User: The target is major membrane immunogen, a membrane-anchored lipoprotein from Polynucleobacter: MNKYTILIMLFSTCLIAACSKSDNTKLSAEKSLELSKKCSDQSIIAFKQLGFKVGTTDFYENHYNNKLNKCFILIQSPIATASANKQLIDAFELKSYAYWEVRFDNKKLENAFQVCEITIPNEPKKLCKSADDFDKFVSAYMNE

The starting binder is a nanobody: EVQLVESGGGLVQAGGSLRLSCVASGITISNHWLAWYRQPPGNERDWVATISSRITFYADSVKGRFTVSRDNAKNTLYLQMNSLEPEDTATYYCWDFDTVIWGQGTLVTVSS

A model of the two together, with the target as the first chain:
């Protein structure tokens, strides 16, 4: 928006700027939808590549995180003879961000214990205290 | 004190129905992963049903006959068991995956 286009080119520039603003909003919405679709498509590939099968008790949710410009997959395995777990993974790089698990010792529920880890790439591993801590951590990635 | 307490077990005729309850105290179980397991006499513990935050799952042997549900206002997990068979005879346990606790169990005996 230049000052020396004030009379006629200001009118044209204002019209162009208004159209450009509308077009940029439309392009941003189209880009966001495209990224979400790419994330959804990649998430099924990642799910299978990690050894999970569609149509079992294992399932996932995916989310494109706009702040991080990353596609996340939250894989949930609620049924196991030896363990049940949740995993937050970057769907393209296949890098784990967090892991929560309940392990059974020799199928004895009285010996079950949990593992809860925050594993953000290029950061020191941290332990979380509970499934609630895990869920709070994951929420920042899956809802923003 | 954190506890899960099962109740509602008993003796029932084949084809009958029972509703098991698992009342939690000392914790809030809303949105927890909760499950029912059962241990038939002389056998290993078997998974029966799971309720995650949004979805329910069932073992093939109980699909269509059993329904897991929760009442968050009562802090209670339920197992509705219909069309009971002698093979359903077991001690039934509730399990909270989020806190890694389970109850004492409730005995269900299904007579032919």
């Amino acid at each position: 928006m230049n000052k020396y286009t004030i009379l006629i080119m200001l009118f044209s520039t204002c019209l162009i700027a208004a159209c450009s603003k509308s077009d940029n909003t439309k392009l941003s919405a189209e880009k966001s939808l495209e990224l979400s679709k790419k994330c959804s498509d990649q998430s099924i590939i990642a799910f299978k590549q990690l050894g999970f099968k569609v149509g079992t008790t294992d399932f996932y949710e995916n989310h494109y995180n706009n702040k991080l410009n990353k596609c996340f997959i939250l894989i949930q395995s609620p049924i196991a003879t030896a363990s049940a777990n949740k995993q937050l993974i970057d769907a393209f790089e296949l890098k784990s961000y967090a892991y929560w698990e309940v392990r059974f010792d020799n199928k004895k529920l009285e010996n079950a214990f949990q593992v809860c880890e925050i594993t953000i790439p290029n950061e020191p591993k941290k332990l979380c205290k509970s499934a609630d801590d895990f869920d709070k951590f994951v929420s920042a990635y899956m809802n923003e | 004190e954190v506890q899960l307490v099962e109740s509602g077990g008993g003796l029932v005729q084949a084809g009958g129905s029972l509703r098991l309850s698992c009342v939690a105290s000392g914790i809030t179980i809303s949105n927890h992963w909760l499950a029912w397991y059962r241990q038939p006499p002389g056998n290993e513990r078997d998974w029966v049903a799971t309720i995650s935050s949004r979805i329910t799952f069932y073992a093939d042997s109980v699909k269509g006959r059993f329904t897991v549900s929760r009442d968050n206002a009562k802090n209670t997990l339920y197992l509705q068991m219909n069309s009971l068979e002698p093979e359903d005879t077991a001690t039934y346990y509730c399990w909270d995956f989020d806190t890694v606790i389970w109850g004492q169990g409730t005995l269900v005996t299904v007579s032919s």

Where do they meet?

Reply: The site spans target strands bearing Lys86, Trp100 and Val102, loops bearing Pro78, Ile79 and Phe104, and helical residues such as Leu109 and Asp135. All three binder CDR loops and part of the framework touch it. Numbering is sequential along each chain and follows no antibody scheme. Every structure and binding effect discussed here is computed, not measured.

User: Binder Asp98, in CDR3, touches target Ala131 and lies near target Asp135. Is D98Y expected to increase affinity?

Reply: Yes, an increase is expected. Tyr98 hydrogen-bonds to target Lys86 and Asp135, rests against Lys86, Trp100 and Ala131, and makes a backbone hydrogen bond to Gln114. It probably helps both by removing repulsion between two negative charges and by adding contacts. This candidate becomes the reference, the design that later replacements are made in and compared with.

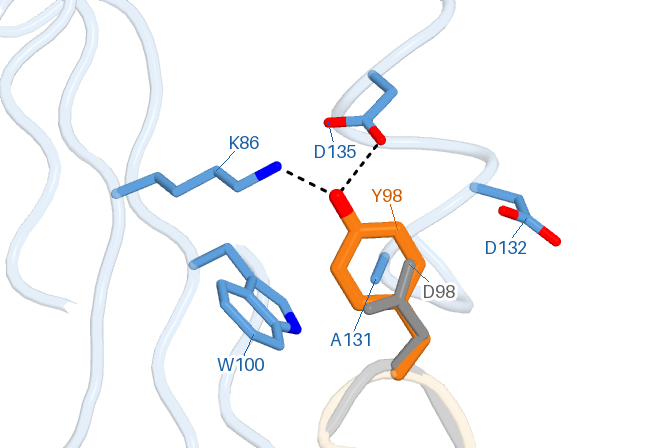
D98Y, with the old side chain gray, the new one orange, and target Lys86, Trp100, Ala131 and Asp135 blue. Here and below, any dashes link polar atoms that lie close in one sampled model; some don't hold up in repeat predictions, and the text doesn't count them.

User: Binder Val100, also in CDR3, sits against target Val102, Ala112 and Gln114. Might the V100N variant bind more poorly?

Reply: Yes, much poorer binding is expected. Asn100 hydrogen-bonds to the backbone of target Ala112 but touches neither of the other two, and binder Phe97 and Trp102 each lose a contact. One hydrogen bond apparently cannot repay the lost nonpolar packing.

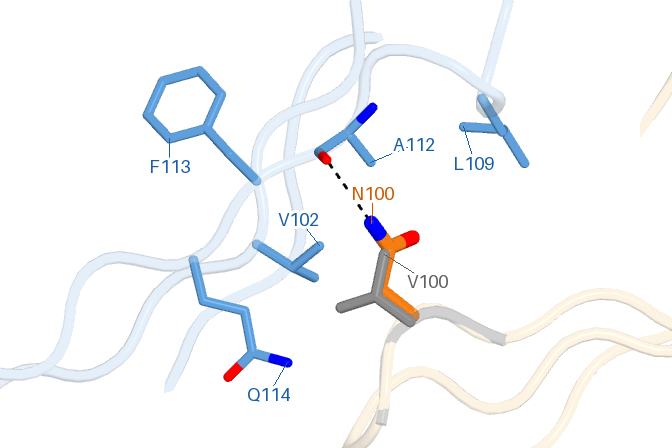
V100N beside target Val102, Ala112 and Gln114.

User: In CDR1, binder Trp33 contacts target Gln76, Ser77, Pro78, Ala84, Asn85, Lys86 and Trp100. If W33E went in, would the complex be more or less stable?

Reply: Far less stable, by prediction. No reliable binding arrangement emerges, so new contacts cannot be described. A small, charged side chain is presumably a poor substitute for a broad ring system covering so much of the target.

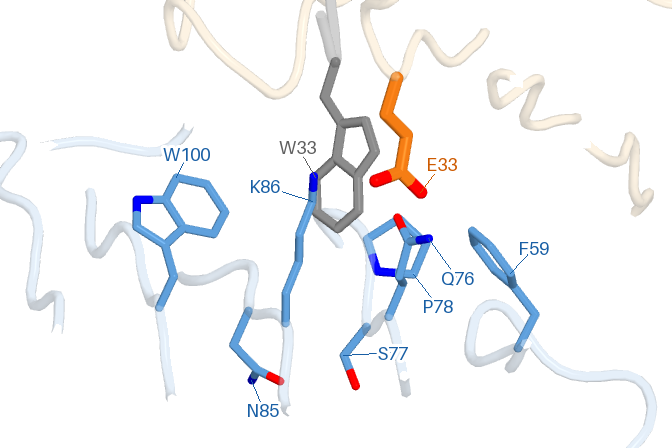
W33E with target Gln76, Pro78, Lys86 and Trp100.

User: Is W33M, putting a flexible nonpolar chain against that same patch, expected to raise affinity?

Reply: No; a decrease is expected. Met33 retains only target Pro78. Binder Tyr37 and Ser52 gain hydrogen bonds to the target's Ala80 backbone and Gln76 respectively, while binder Trp47 shifts from target Ile79 to Ala80. These adjustments seem insufficient to replace the ring's coverage.

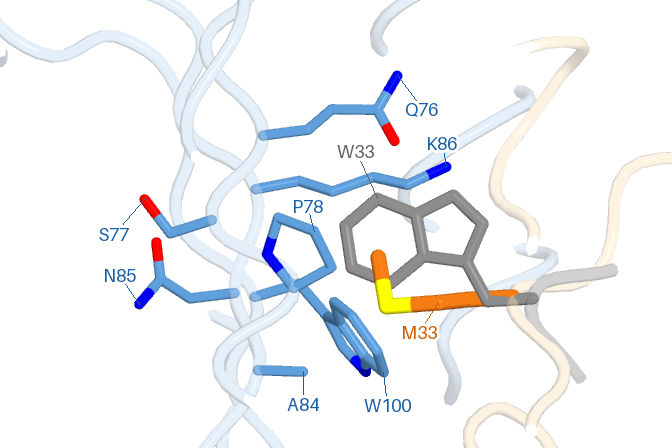
W33M with target Pro78, Ala84, Asn85 and Trp100.

User: Binder Phe97, in CDR3, leans on target Ala84 and Phe104. Might F97V weaken binding?

Reply: Yes, weaker binding is predicted. Val97 gives up both partners and touches target Val102 instead. A short, branched side chain may fill too little of this hydrophobic space.

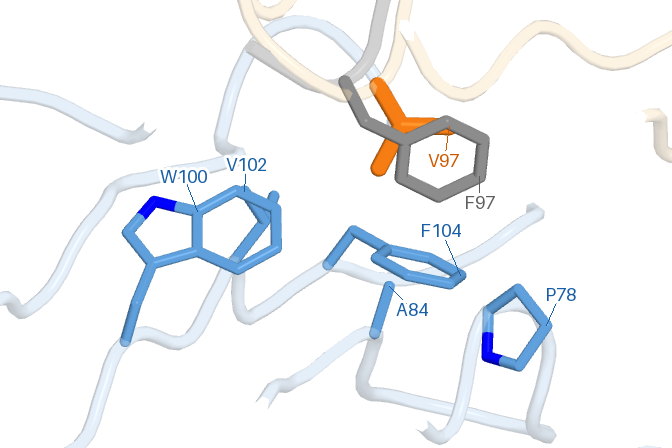
F97V near target Ala84, Val102 and Phe104.

User: Binder Tyr98 hydrogen-bonds to target Lys86 and Asp135 and lies against Trp100. Would Y98L make the complex more or less stable?

Reply: Much less stable in the prediction, which cannot place the binder with confidence. Leucine offers neither a hydroxyl nor a flat ring, and its nonpolar branches probably suit these charged neighbours poorly.

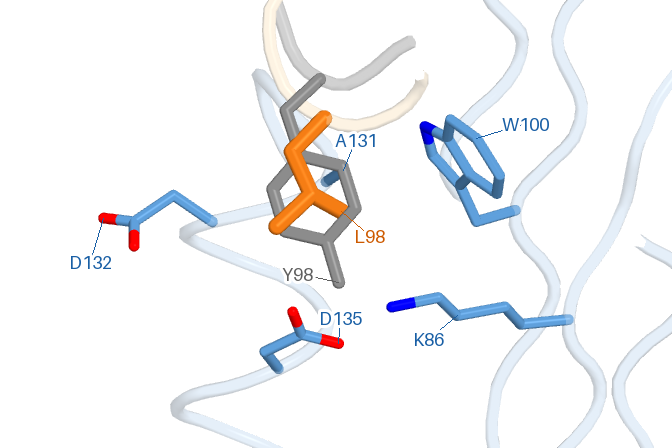
Y98L among target Lys86, Trp100 and Asp135.

User: In CDR2, binder Phe57 touches target Thr57, Phe59, Pro78 and Ile79. Should F57Y increase affinity?

Reply: No; essentially no change is expected. The tyrosine hydrogen-bonds to the backbone of target Thr57 and still touches Thr57 and Ile79, but loses Phe59 and Pro78. Gain and loss may cancel, and the reference keeps phenylalanine.

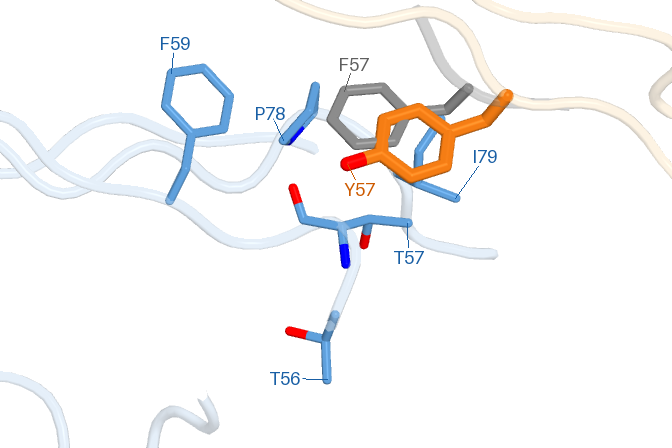
F57Y beside target Thr57, Phe59, Pro78 and Ile79.

User: Y98G removes the binder side chain that reaches target Lys86, Trp100, Ala131 and Asp135. Might this candidate bind more poorly?

Reply: Yes, poorer binding is expected. Only the backbone hydrogen bond to target Gln114 survives, suggesting that tyrosine contributes more than the mere absence of a negative charge. Glycine costs less than leucine, perhaps because it forces no ill-fitting bulk between charged residues.

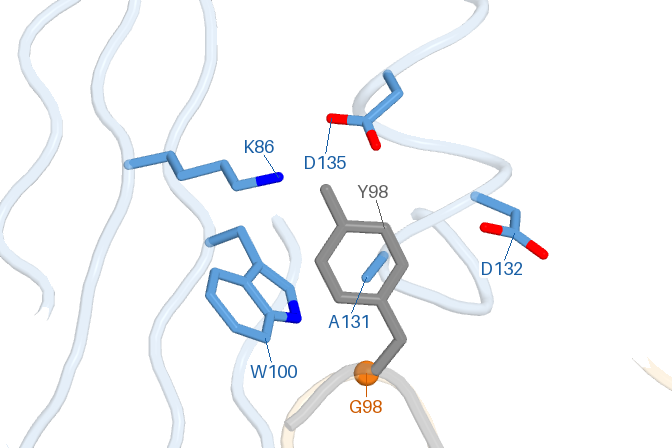
Y98G with target Lys86, Trp100, Ala131 and Asp135.

User: If F97M replaced the binder ring lying on target Ala84 and Phe104, would the complex gain or lose stability?

Reply: It is predicted to be about equally stable, so the reference stands. Met97 touches target Val102 instead, and binder Arg45 loses target Leu109. The contacts don't explain why methionine fares better than valine, though its greater length may matter.

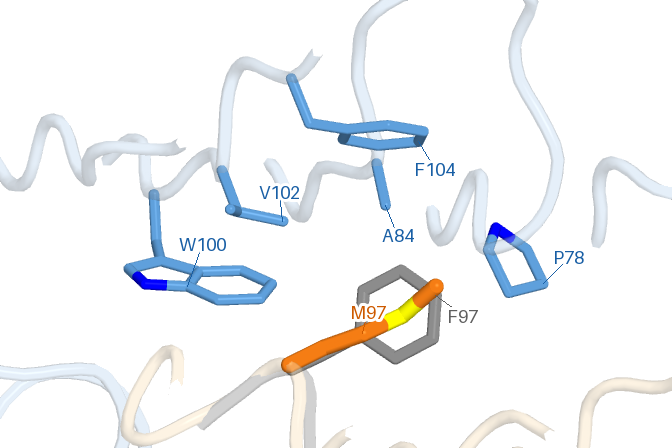
F97M near target Ala84, Val102 and Phe104.

User: Binder Trp33 stretches from target Pro78 to Lys86 and Trp100. Is W33I expected to improve affinity?

Reply: No; a large decrease is expected. Ile33 only grazes target Pro78 and Trp100. Binder Tyr37 and Trp47 engage target Ala80, the latter leaving Ile79, and binder Phe97 gains target Val102. As with methionine, hydrophobicity without tryptophan's breadth appears inadequate.

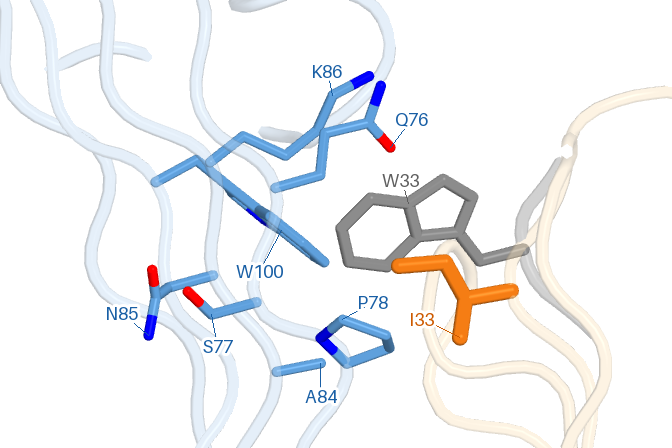
W33I with target Pro78, Lys86 and Trp100.

User: Binder Trp95, in CDR3, nestles against target Val102, Phe104 and Leu109. Might W95R bind less well?

Reply: Yes, far poorer binding is predicted. Arg95 keeps only target Phe104. Binder Tyr37 and Phe97 pick up target Ala80, but binder Tyr98 loses target Trp100 and binder Trp102 loses target Glu110. A charge is likely unwelcome on this nonpolar patch, and the disturbance seems to spread.

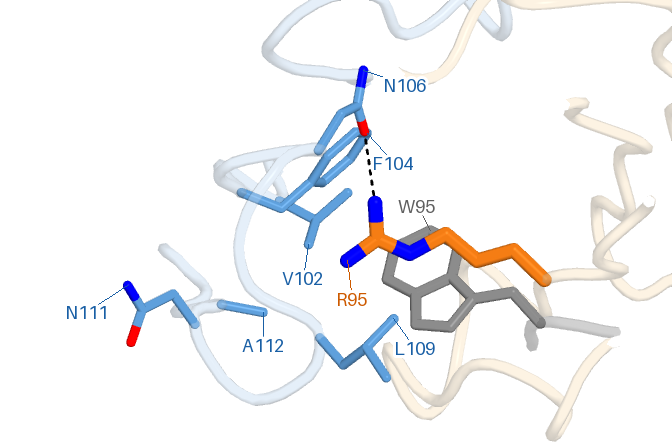
W95R facing target Val102, Phe104 and Leu109.

User: Binder Val100 contacts target Val102, Ala112 and Gln114. With V100L, would the complex be more or less stable?

Reply: More stable, as modelled. Leu100 keeps those partners and adds target Phe113, while binder Ser53 gains a hydrogen bond to target Gln76. The longer nonpolar chain probably fills the space more completely. This candidate is the new reference.

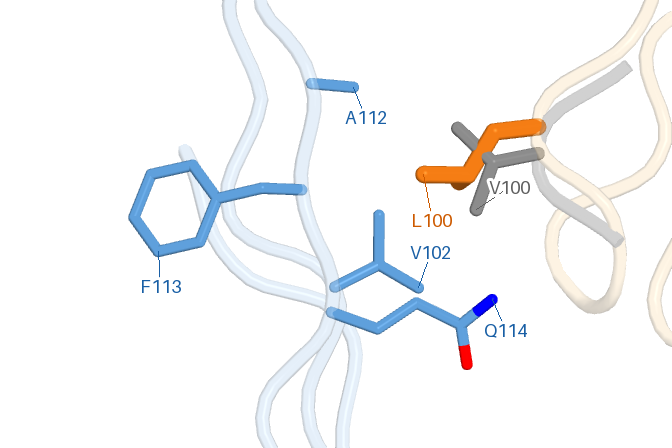
V100L beside target Val102, Ala112, Phe113 and Gln114.

User: In this reference, binder Phe97 still touches target Ala84 and Phe104. Is F97M expected to increase affinity here?

Reply: No; little change is expected. Met97 meets target Val102 and Phe104, and the bond from binder Ser53 to target Gln76 disappears. Methionine again seems large enough to stand in for the ring, but it is not carried forward.

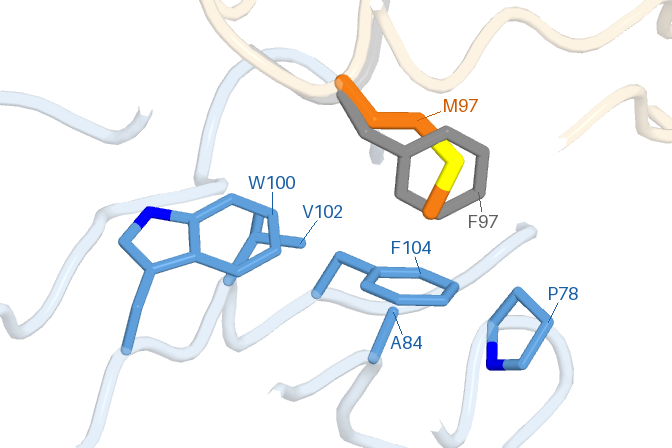
F97M with target Ala84, Val102 and Phe104.

User: Binder Ser52, in CDR2, abuts target Phe59 and Pro78. Might the S52I variant bind more poorly?

Reply: No; predicted binding is similar. Ile52 keeps only target Pro78. Binder Phe57 gains target Phe59 as binder Arg54 loses it, and binder Ser53 loses its hydrogen bond. The added bulk appears just to redistribute contacts, and serine stays.

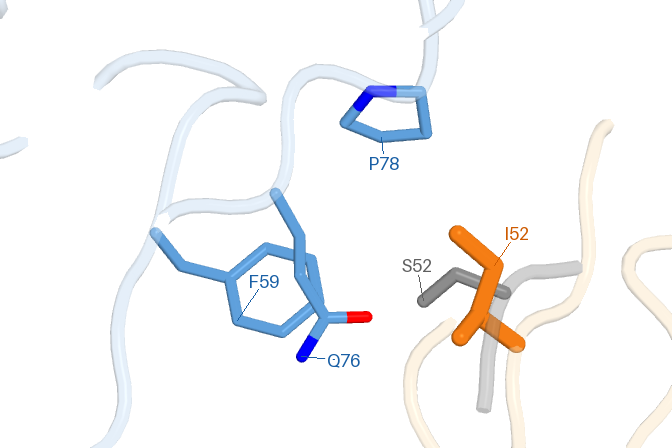
S52I near target Phe59, Gln76 and Pro78.

User: W33R puts a long, positive side chain where the binder's tryptophan covers target Gln76 to Pro78, Ala84 to Lys86, and Trp100. Would the complex be more or less stable?

Reply: It is computed to be far less stable, with no trustworthy placement of the binder. Arginine probably cannot reproduce the ring's broad packing, and it may also repel target Lys86.

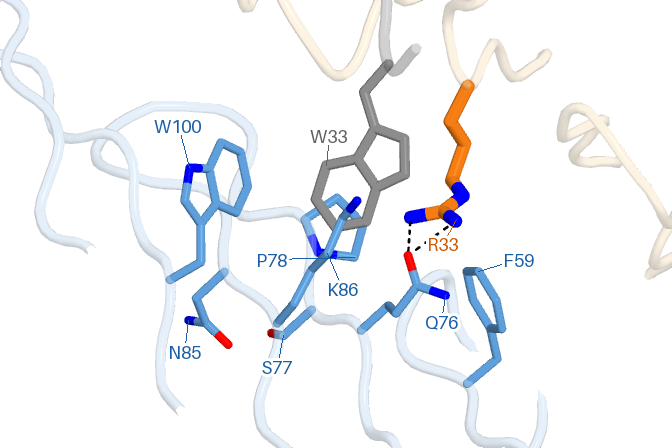
W33R with target Gln76, Pro78, Lys86 and Trp100.

User: Binder Phe57 now rests on target Thr57, Pro78 and Ile79. Is F57I expected to raise affinity?

Reply: Yes, an increase is expected, and this candidate becomes the reference. Ile57 keeps the same partners. Binder Ile55 gains target Thr57 and Pro78, and binder Asp46 forms a salt bridge with target Lys107, although binder Tyr98 loses its packing against target Lys86. The smaller side chain may let its neighbours settle closer.

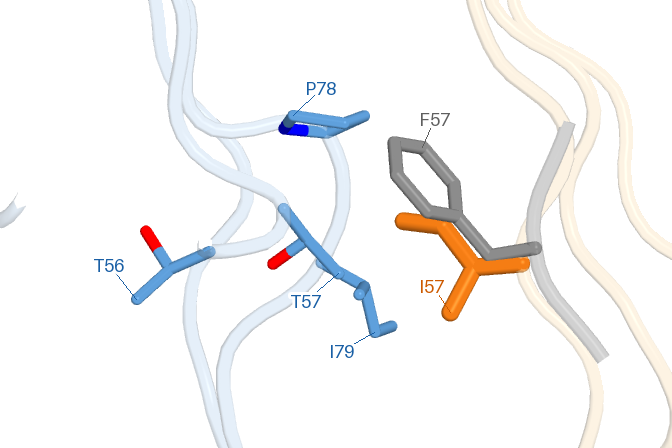
F57I beside target Thr57, Pro78 and Ile79.

User: Binder Ser53, in CDR2, now only brushes target Phe59 and Gln76. Might S53E weaken binding?

Reply: Yes, weaker binding is expected. Glu53 retains just a faint contact with target Gln76. So small a change in contacts hardly explains the result, though partly shielding an unpaired charge from water could be costly.

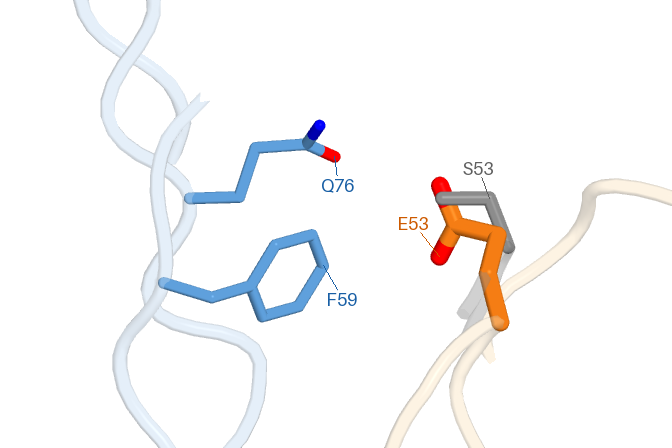
S53E near target Phe59 and Gln76.

User: Binder Leu100 touches target Val102, Ala112, Phe113 and Gln114. If L100V went in, would the complex be more or less stable?

Reply: Less stable, according to the prediction. Valine reaches only target Ala112 and Gln114, supporting the idea that leucine's extra reach matters. The reference keeps leucine.

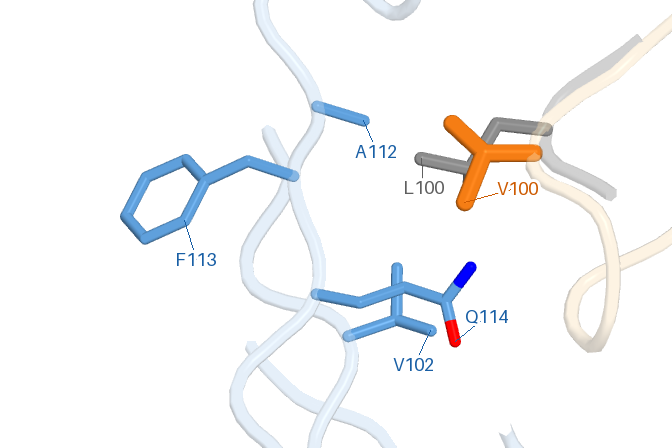
L100V with target Val102, Ala112, Phe113 and Gln114.

User: Which design is best overall?

Reply: The one carrying D98Y, V100L and F57I, which has a confidently modelled interface and is predicted to bind far better than the start: EVQLVESGGGLVQAGGSLRLSCVASGITISNHWLAWYRQPPGNERDWVATISSRITIYADSVKGRFTVSRDNAKNTLYLQMNSLEPEDTATYYCWDFYTLIWGQGTLVTVSS

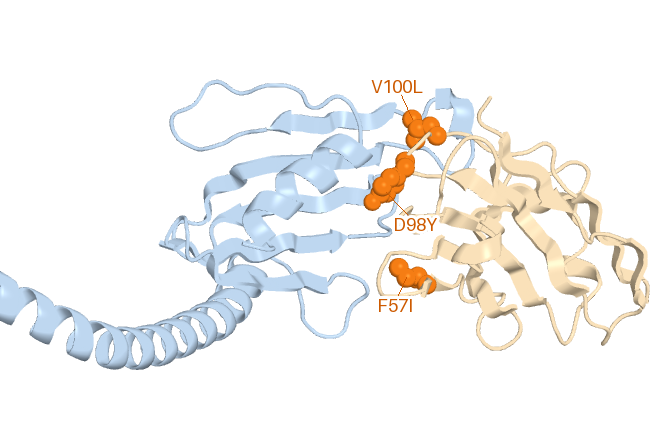
The whole final complex, with the target pale blue, the binder pale orange, and binder Ile57, Tyr98 and Leu100 as orange spheres.

User: What does this target want from a binder?

Reply: The predictions favor three aromatic anchors on the binder: Trp33 spread between target Pro78, Lys86 and Trp100; Trp95 on target Val102, Phe104 and Leu109; and Tyr98, which combines ring packing with hydrogen bonds to target Lys86 and Asp135.

Around these, they favor nonpolar side chains of a fitting size. That means leucine at binder position 100, reaching target Phe113; isoleucine at 57, against target Pro78 and Ile79; and phenylalanine or methionine at 97. Binder position 52 accepts either serine or isoleucine.

They disfavor shrinking the binder side chains at 33, 97, 98 or 100, and trading packing for asparagine's hydrogen bond at 100. The charges they suggest avoiding are either sign at 33, arginine at 95, glutamate at 53, and aspartate at 98, beside target Asp135.